Side-chain substitutions in an antibody Fv against excinuclease ABC subunit C

The starting design was an antibody Fv modelled with both its heavy chain (HC) and light chain (LC) against excinuclease ABC subunit C from the PVC group, possibly a single domain of that protein. All structures and changes in binding were computed, not measured.

Target sequence: MKNGKFFYIYILQSELDASRFYIGLTDDLRRRMRNHNAGRVLHTAKWRPWRLKTYIAFSDRVRAVKFERYLKSASGRAFLKKRL

Starting design: VH: QVQLVQSGAEVKKPGASVKVSCKAFGYTFTDHFMHWVRQAPGQGLEWVGWIDADSGRTNYAQKFQGRVTMTRDTSISTAYMELSRLRSDDTAVYYCARGQITNSGDEIWGQGTMVTVSS VL: DIQMTQSPSSVSASVGDRVTIACRASESIDFELNWYQQRPGKAPQLLIYAAYNLQSGVPSRFSGSGSGTDFTLTINSLQPEDFATYYCQQGYQLNFTFGGGTKLEIK

Modelled complex:
């Protein structure tokens, strides 16, 4: 049993352009958010600041990986926009 | 459709400078970072730096600080990398590549530009 | 800068073999590890992003794993087109760093 270890799938929305979203996976959500908004992540630096729209904690790394992949698919992006 | 086209091969003498261009097609140039990567003959990939196509902000690998300048012209969707005080060990293929805005996007590479530095 | 150490530097293998390539970062890069394939005379191509996400069009025989500092690329049932050089690359911070490469040669 993994005591307290979680993997976070998170969805950011750009405050500069509300139509822009970023999907990521991390085990340290607070540090990762700080890095995004400090301009330390190339993928997101251009459209800062970002707000945390949704995060989902998984205790199972493999399930977290599969769900991130799903959210990045066409059907997953549709699910994201409607439900998350 | 999405494409990066680089300028032609260059032959330079030690101490000279070279400026390589990279023209973007098929996407909104200012939405992305452009990075430059080089590869000496028979060697691995080496990151040189990136430029934010919108703001012109740059970030260079420590090895190239003071010798590299990256610029762009947004009116013609073109990025440039200039390397000064050339040495023989700067002989390499220089690639431009579009950096991703999201970690789900496509990455596109230019065809490469051979720069040869010889006496 | 974050240093990326790749091993082995080269490997000889046969069609149908399973090959594993390792990459180690000098400090944690979370899941922000990419794998590239470079065929002779061609520009590099992105193969896997964020440690285990296959780029569009990449066959399922390729897989990535790992997080933090230790990462692995696995190729199951090698095909003739897989003989190439493979590079890992960290994109965790603003400075990119490549591994030294692994040349996969036909035995």
């Amino acid at each position: 049993m993994k005591n307290g270890k979680f993997f976070y799938i998170y969805i950011l929305q750009s405050e500069l352009d509300a139509s822009r979203f970023y999907i990521g996976l991390t085990d340290d959500l607070r540090r990762r958010m700080r890095n995004h908004n400090a301009g330390r992540v190339l993928h997101t630096a251009k459209w800062r600041p970002w707000r945390l729209k949704t995060y989902i904690a998984f205790s199972d790394r493999v399930r977290a990986v599969k769900f991130e992949r799903y959210l990045k698919s066409a059907s997953g992006r549709a699910f994201l926009k409607k439900r998350l | 459709q999405v494409q990066l086209v680089q300028s032609g091969a260059e032959v330079k003498k030690p101490g000279a400078s070279v400026k390589v261009s990279c023209k973007a097609f098929g996407y909104t140039f200012t939405d992305h970072f452009m990075h430059w990567v080089r590869q000496a003959p028979g060697q691995g990939l080496e990151w040189v730096g990136w430029i934010d196509a919108d703001s012109g902000r740059t970030n260079y690998a420590q090895k190239f600080q003071g010798r590299v300048t990256m610029t762009r012209d947004t009116s013609i969707s073109t990025a440039y990398m200039e390397l000064s005080r050339l040495r023989s060990d700067d002989t390499a293929v220089y690639y431009c590549a579009r950096g991703q805005i999201t970690n789900s996007g496509d990455e596109i590479w230019g065809q490469g530009t051979m720069v040869t530095v010889s006496s | 800068d974050i240093q990326m150490t790749q091993s082995p530097s080269s490997v000889s293998a046969s069609v149908g073999d399973r090959v594993t390539i390792a990459c180690r970062a000098s400090e944690s890069i979370d899941f922000e590890l990419n794998w590239y394939q470079q065929r002779p005379g061609k520009a590099p191509q992105l193969l896997i992003y964020a440690a285990y996400n296959l780029q569009s069009g990449v066959p399922s025989r390729f897989s990535g794993s790992g997080s933090g500092t230790d990462f692995t690329l696995t190729i199951n049932s090698l095909q003739p087109e897989d003989f190439a050089t493979y590079y890992c690359q960290q994109g965790y911070q603003l400075n990119f760093t490549f591994g030294g490469g692994t040349k996969l040669e036909i035995k």

Numbering runs sequentially along each chain. Binder residues carry HC or LC, and unprefixed residues belong to the target.

The Fv gathered HC Phe33, HC Trp50, LC Leu94 and LC Phe96 around Leu42 in a target loop. Nearby, HC Gln100 lay against His43 and HC Asp52 formed a salt bridge with Lys46. The light chain also covered strand residues Leu25 and Thr26 and reached helical residues, including Arg32 and Val65. Each mutant was compared with the parent, the best design up to that point.

The first mutant was HC D54W + LC Y52L. HC Asp54 had rested against Lys46, while LC Tyr52 touched Leu25 and Val65 and made a backbone hydrogen bond with Arg69. The result was a predicted loss. The complex could not be modelled reliably, so either the added bulk near Lys46 or the missing tyrosine could have been responsible.

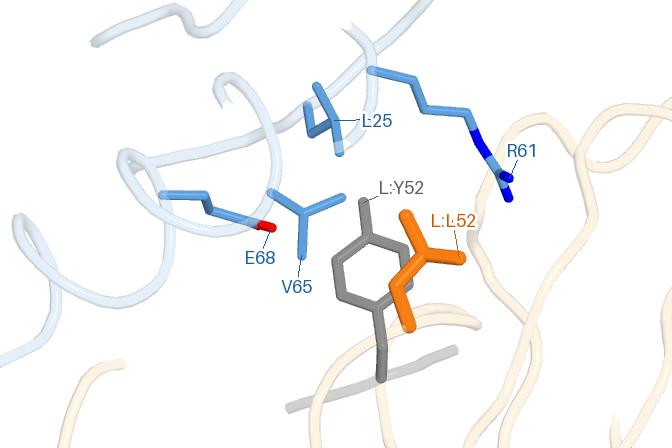
LC Y52L is shown near Leu25, Arg61, Val65 and Glu68, with the old side chain gray, the new one orange and target residues blue. Dashes in these pictures mark polar contacts in a single prediction; the text counts only contacts that most of the models share.

LC Y52F + LC Y92H changed the same tyrosine along with another, which lay against Arg32 and hydrogen-bonded to Asn35. A loss was again predicted, with no dependable pose. Keeping rings at both sites was insufficient, perhaps because a hydroxyl group or the reach of tyrosine mattered.

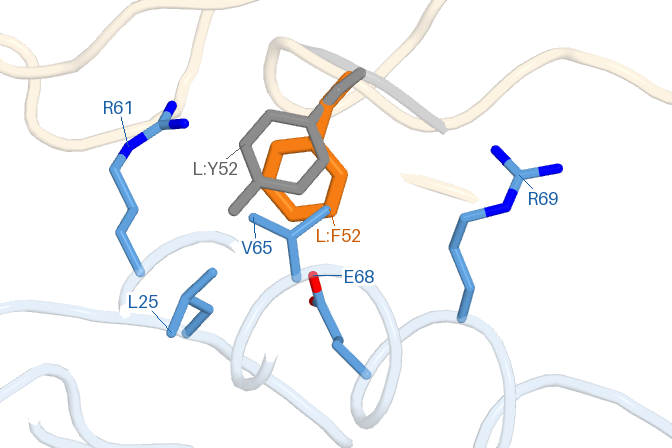
LC Y52F is shown with Leu25, Arg61, Val65, Glu68 and Arg69.

In HC F33M + HC Q100Y, the original phenylalanine had touched Leu42 and Lys46, and the glutamine His43. This pair gave a predicted loss. Its placement was uncertain, but flexible methionine may have supported the loop less well than a flat ring, or tyrosine may have crowded it.

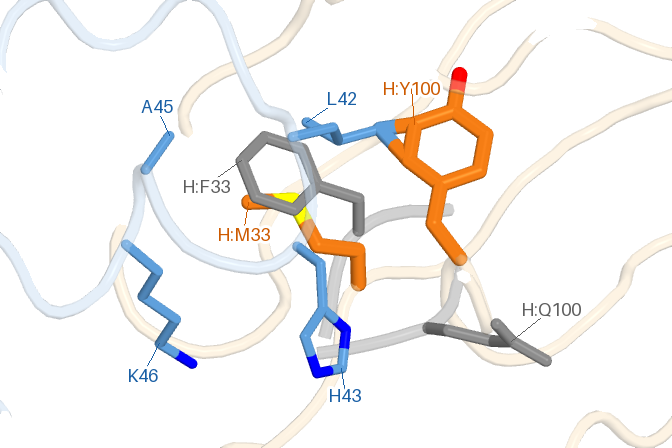
HC F33M + HC Q100Y is shown beside Leu42, His43, Ala45 and Lys46.

HC Q100A + HC I101T shortened that glutamine and replaced an isoleucine that grazed Arg20 and His43. Predicted binding was essentially unchanged, and the parent was kept. HC Ala100 made a backbone hydrogen bond with His43, which HC Thr101 only brushed. The glutamine side chain therefore seemed dispensable in this setting.

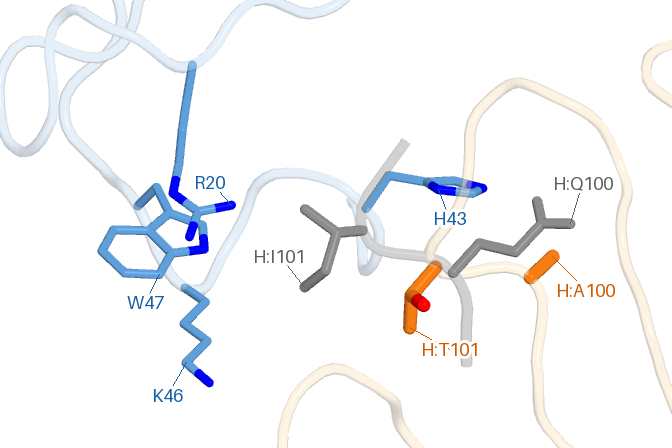
HC Q100A + HC I101T is shown with Arg20, His43, Lys46 and Trp47.

The single substitution LC E32G removed a glutamate that lay against Arg32 and formed a salt bridge with it. The model predicted a loss and settled on no clear pose. Glycine offers no charge and makes a backbone more flexible, and either effect could have contributed.

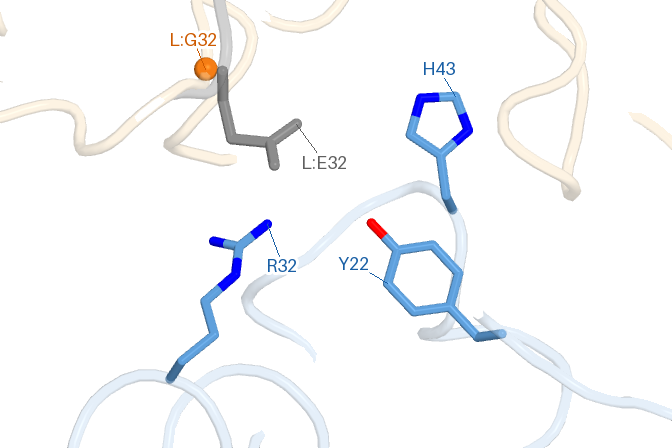
LC E32G is shown with Tyr22, Arg32 and His43.

HC S55D + HC I101T paired the earlier threonine substitution with a change at a serine that had no consistent target contact. A predicted gain made this mutant the parent. HC Asp55 formed a salt bridge with Lys46, while HC Thr101 still only skimmed His43. Elsewhere, HC Phe33 and HC Thr102 gained contact with His43, and HC Asp31 lost its salt bridge to Arg20. Added negative charge beside the lysine was the likeliest explanation, although HC S55D was never tested alone.

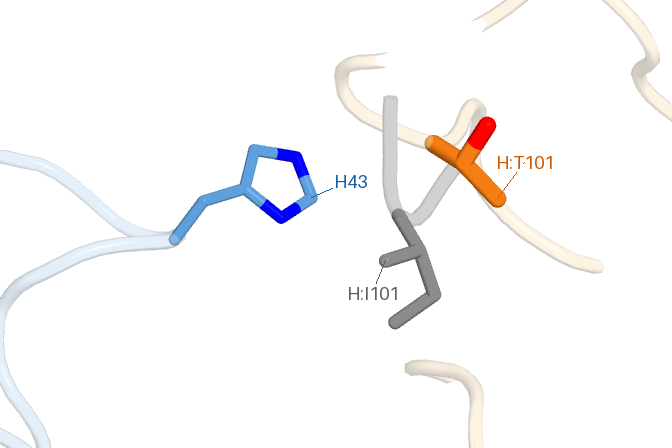
HC I101T is shown beside His43, with the old binder laid onto the new pose.

LC Y52R replaced a tyrosine that, in this parent, lay against Arg61 and Val65 and hydrogen-bonded to Arg61. The predicted loss was large, and no reliable complex emerged. Repulsion from Arg61 may have compounded the removal of tyrosine, a removal shared by the earlier leucine and phenylalanine mutants.

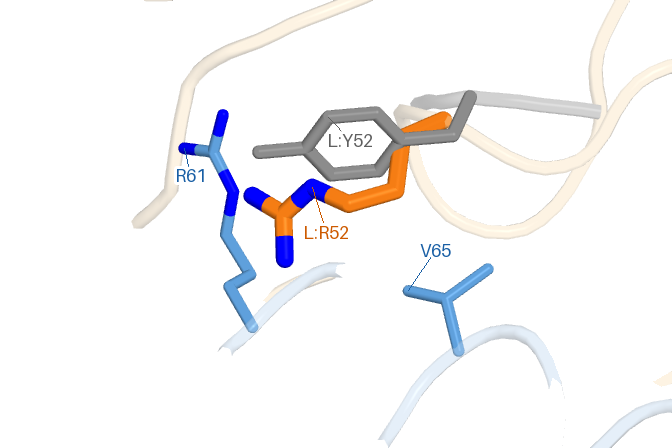
LC Y52R is shown with Arg61 and Val65.

In LC S28Q + LC F31E, the serine had grazed Arg31, whereas the phenylalanine sat among Phe7, Leu25, Thr26 and Arg61. The outcome was a predicted loss. The pose shifted, with LC Glu31 bonding to Thr26 and forming salt bridges to Arg31 and Arg32, but also approaching the like-charged Asp27. LC Gln28 found no lasting partner, and HC Trp50 left Leu42. The new charge pairs apparently did not make up for the lost nonpolar contacts.

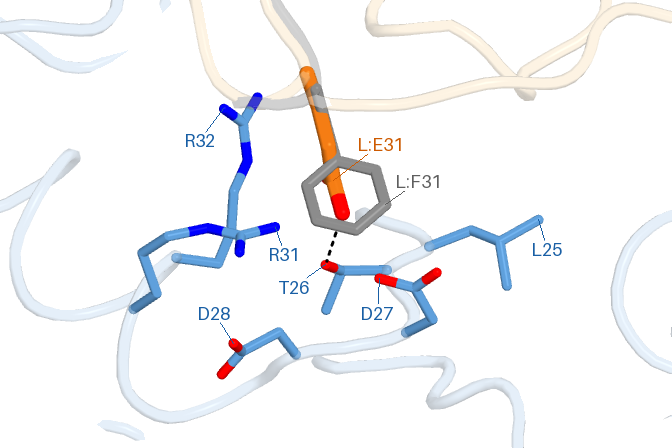
LC F31E is shown near Thr26, Asp27, Arg31 and Arg32, with the old binder laid onto the new pose.

HC S104Y + LC Q93Y replaced a serine without a steady partner and a glutamine at the edge of Arg40. A gain was predicted, and both tyrosines were carried forward. LC Tyr93 lay against Arg40, while HC Tyr104 only just reached Lys72. An aromatic ring offers a broad surface to arginine, which may have helped, but the contributions of the two substitutions were not separated.

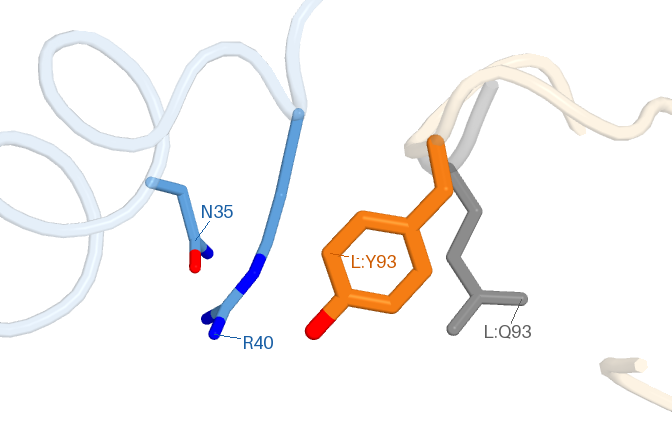
LC Q93Y is shown with Asn35 and Arg40.

HC T101H + LC F31I altered the threonine skimming His43 and the phenylalanine among Phe7, Leu25, Thr26 and Arg61. A large predicted loss followed, without a trustworthy pose. Branched isoleucine may have fitted poorly where a flat ring had been, though the larger histidine could also have interfered.

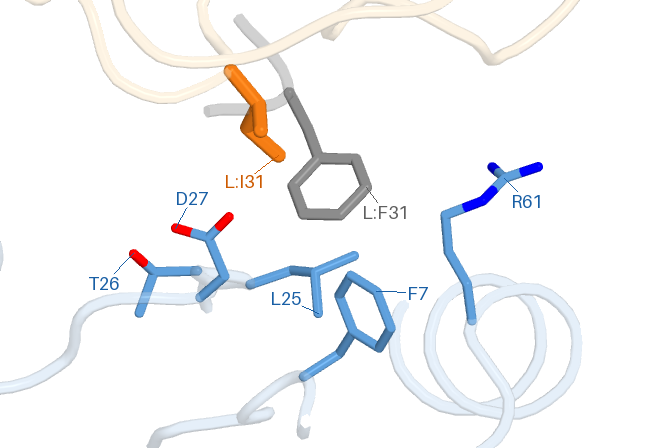
LC F31I is shown with Phe7, Leu25, Thr26, Asp27 and Arg61.

Two aspartates changed in HC D54E + LC D30T. The first formed a salt bridge with Lys46; the second, though close to Asp27, hydrogen-bonded to Thr26 and paired with Arg31. This mutant suffered a large predicted loss. HC Glu54 kept its salt bridge, but LC Thr30 only brushed Leu25 and Thr26, and LC Tyr92 lost a hydrogen bond to Arg31. The contacts suggested the light-chain substitution as the cause, without proving it.

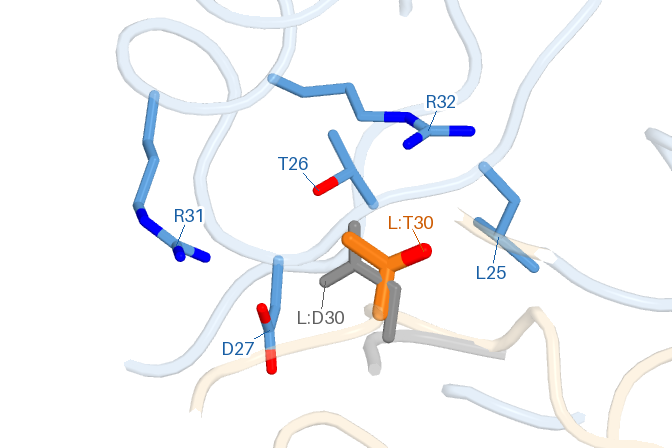
LC D30T is shown with Leu25, Thr26, Asp27, Arg31 and Arg32.

HC D106L changed an aspartate in the third heavy-chain binding loop that made no steady contact with the target. It produced a large predicted gain and became the parent. The leucine made no steady contact either, but its neighbours rearranged. HC Thr101 and HC Asn103 gained backbone hydrogen bonds with His43, and HC Asn103 also bonded to Lys72. Meanwhile HC Asp52 lost its salt bridge to Lys46, and HC Thr102 left Tyr22 and His43. The effect was probably indirect, arising from a change in the loop's preferred shape.

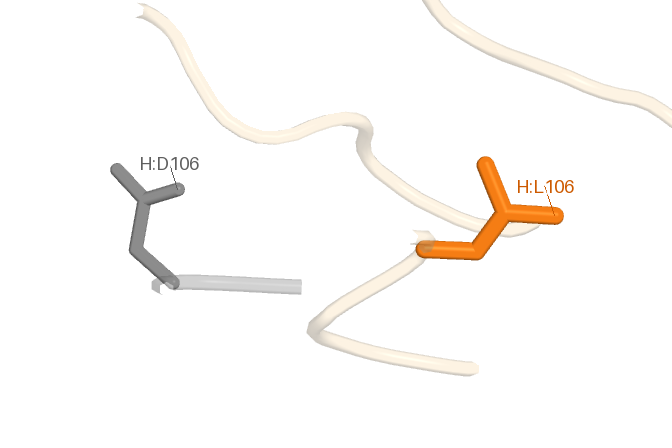
HC D106L is shown with the old binder laid onto the new pose and no target residue near enough to draw.

LC S28D replaced a serine that by now hydrogen-bonded to Arg31. The model returned a large predicted loss. Yet LC Asp28 made a salt bridge and a backbone hydrogen bond with Arg31, so its own contacts did not explain the result. LC Phe31 lost contact with Arg61 and LC Tyr92 lost a backbone hydrogen bond with Arg32, hinting at a cost to the surrounding fit.

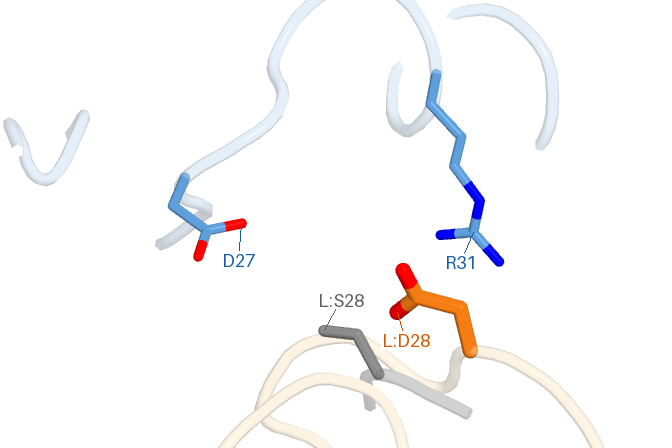
LC S28D is shown with Asp27 and Arg31.

HC Y104M + LC F31T exchanged two aromatic residues. In this parent the tyrosine hydrogen-bonded to Tyr22 and covered Val41, Leu42 and His43, while the phenylalanine met Phe7, Leu25, Arg61 and Val65. The predicted loss was large. HC Met104 still touched Leu42 and His43 but lacked the bond to Tyr22, and LC Thr31 scarcely reached Leu25. Reduced coverage at either site could have accounted for the loss.

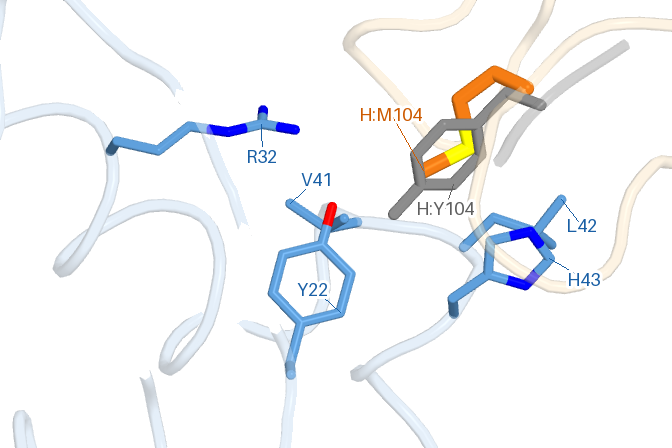
HC Y104M is shown with Tyr22, Arg32, Val41, Leu42 and His43.

HC H35Y + LC F31L changed the same phenylalanine together with a histidine at the fringe of Leu42. Here too a large loss was predicted, and the binding arrangement was unresolved. Tyrosine may have crowded the site around Leu42, or leucine, like the other replacements for LC Phe31, may have been a poor stand-in for the ring.

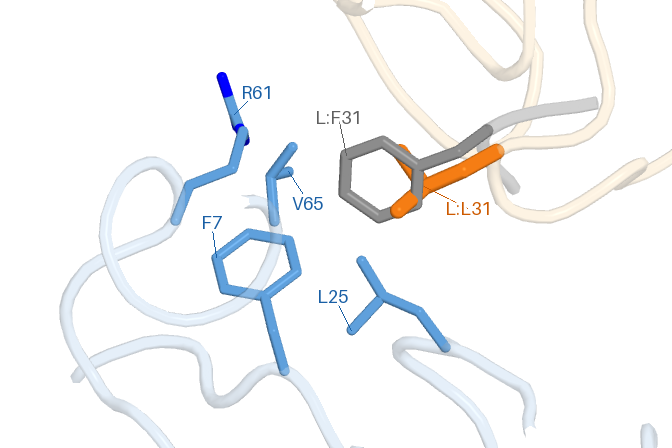
LC F31L is shown with Phe7, Leu25, Arg61 and Val65.

In HC T102N + LC E32R, the threonine had made a backbone hydrogen bond with Lys72, and the glutamate now touched Arg32 only lightly. The pair brought a large predicted loss. LC Arg32 bonded to the backbone of Leu25 but lay against the target's own Arg32, while HC Asn102 merely grazed His43 and Lys72. Hydrogen bonds from neighbouring HC residues to His43, Lys72 and Tyr22 disappeared, although other contacts formed. Charge repulsion and a disturbed loop were both plausible causes.

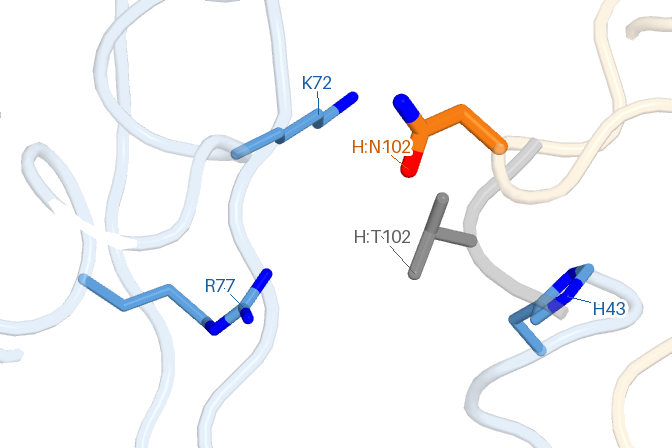
HC T102N is shown with His43, Lys72 and Arg77.

HC R57G + HC Q100N removed an arginine lying against Lys46 and shortened the glutamine that had a backbone hydrogen bond with His43. The result was a large predicted loss, with no credible pose to explain it. Alanine had been tolerated at HC position 100, which cast suspicion on the glycine, but that was in an earlier parent.

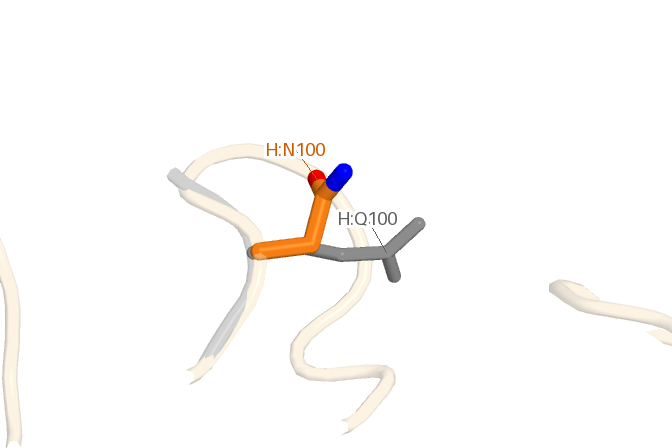
HC Q100N is shown with the mutant laid onto the parent's pose and no target residue near enough to draw.

The best design overall carried HC S55D + HC I101T + HC S104Y + HC D106L + LC Q93Y. It showed a large predicted gain over the start, and its interface was modelled with confidence.

Final design: VH: QVQLVQSGAEVKKPGASVKVSCKAFGYTFTDHFMHWVRQAPGQGLEWVGWIDADDGRTNYAQKFQGRVTMTRDTSISTAYMELSRLRSDDTAVYYCARGQTTNYGLEIWGQGTMVTVSS VL: DIQMTQSPSSVSASVGDRVTIACRASESIDFELNWYQQRPGKAPQLLIYAAYNLQSGVPSRFSGSGSGTDFTLTINSLQPEDFATYYCQQGYYLNFTFGGGTKLEIK

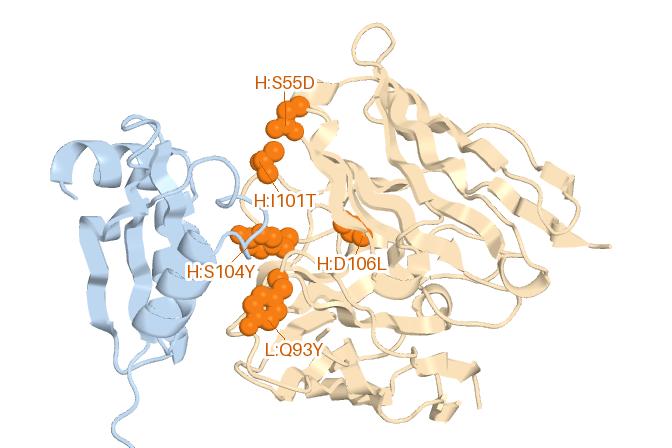
The whole final complex is shown with the target pale blue, the binder pale orange and the side chains that differ from the start as orange spheres.

The predictions favored a binder that enclosed the target loop from Arg40 to His43 in aromatic and nonpolar side chains. HC Phe33, HC Trp50, HC Tyr104, LC Leu94 and LC Phe96 surrounded Leu42, and LC Tyr93 covered Arg40. Acidic HC Asp54 and HC Asp55 suited Lys46. HC residues 100 to 103 supplied hydrogen bonds to His43 and Lys72, mostly involving backbone, and leucine was preferred to aspartate nearby at HC position 106. On the light chain, the predictions favored the ring of LC Phe31 against Phe7 and Leu25, LC Tyr52 at Val65, LC Tyr92 at Arg32 and Asn35, and LC Asp30 between Thr26 and Arg31.

They disfavored mutants that replaced those light-chain aromatics, introduced glycine at contact positions, or set arginine beside Arg32 or Arg61. Negative charge was no general remedy on this basic surface: small, neutral serine was preferred at LC position 28, even though aspartate formed a salt bridge there.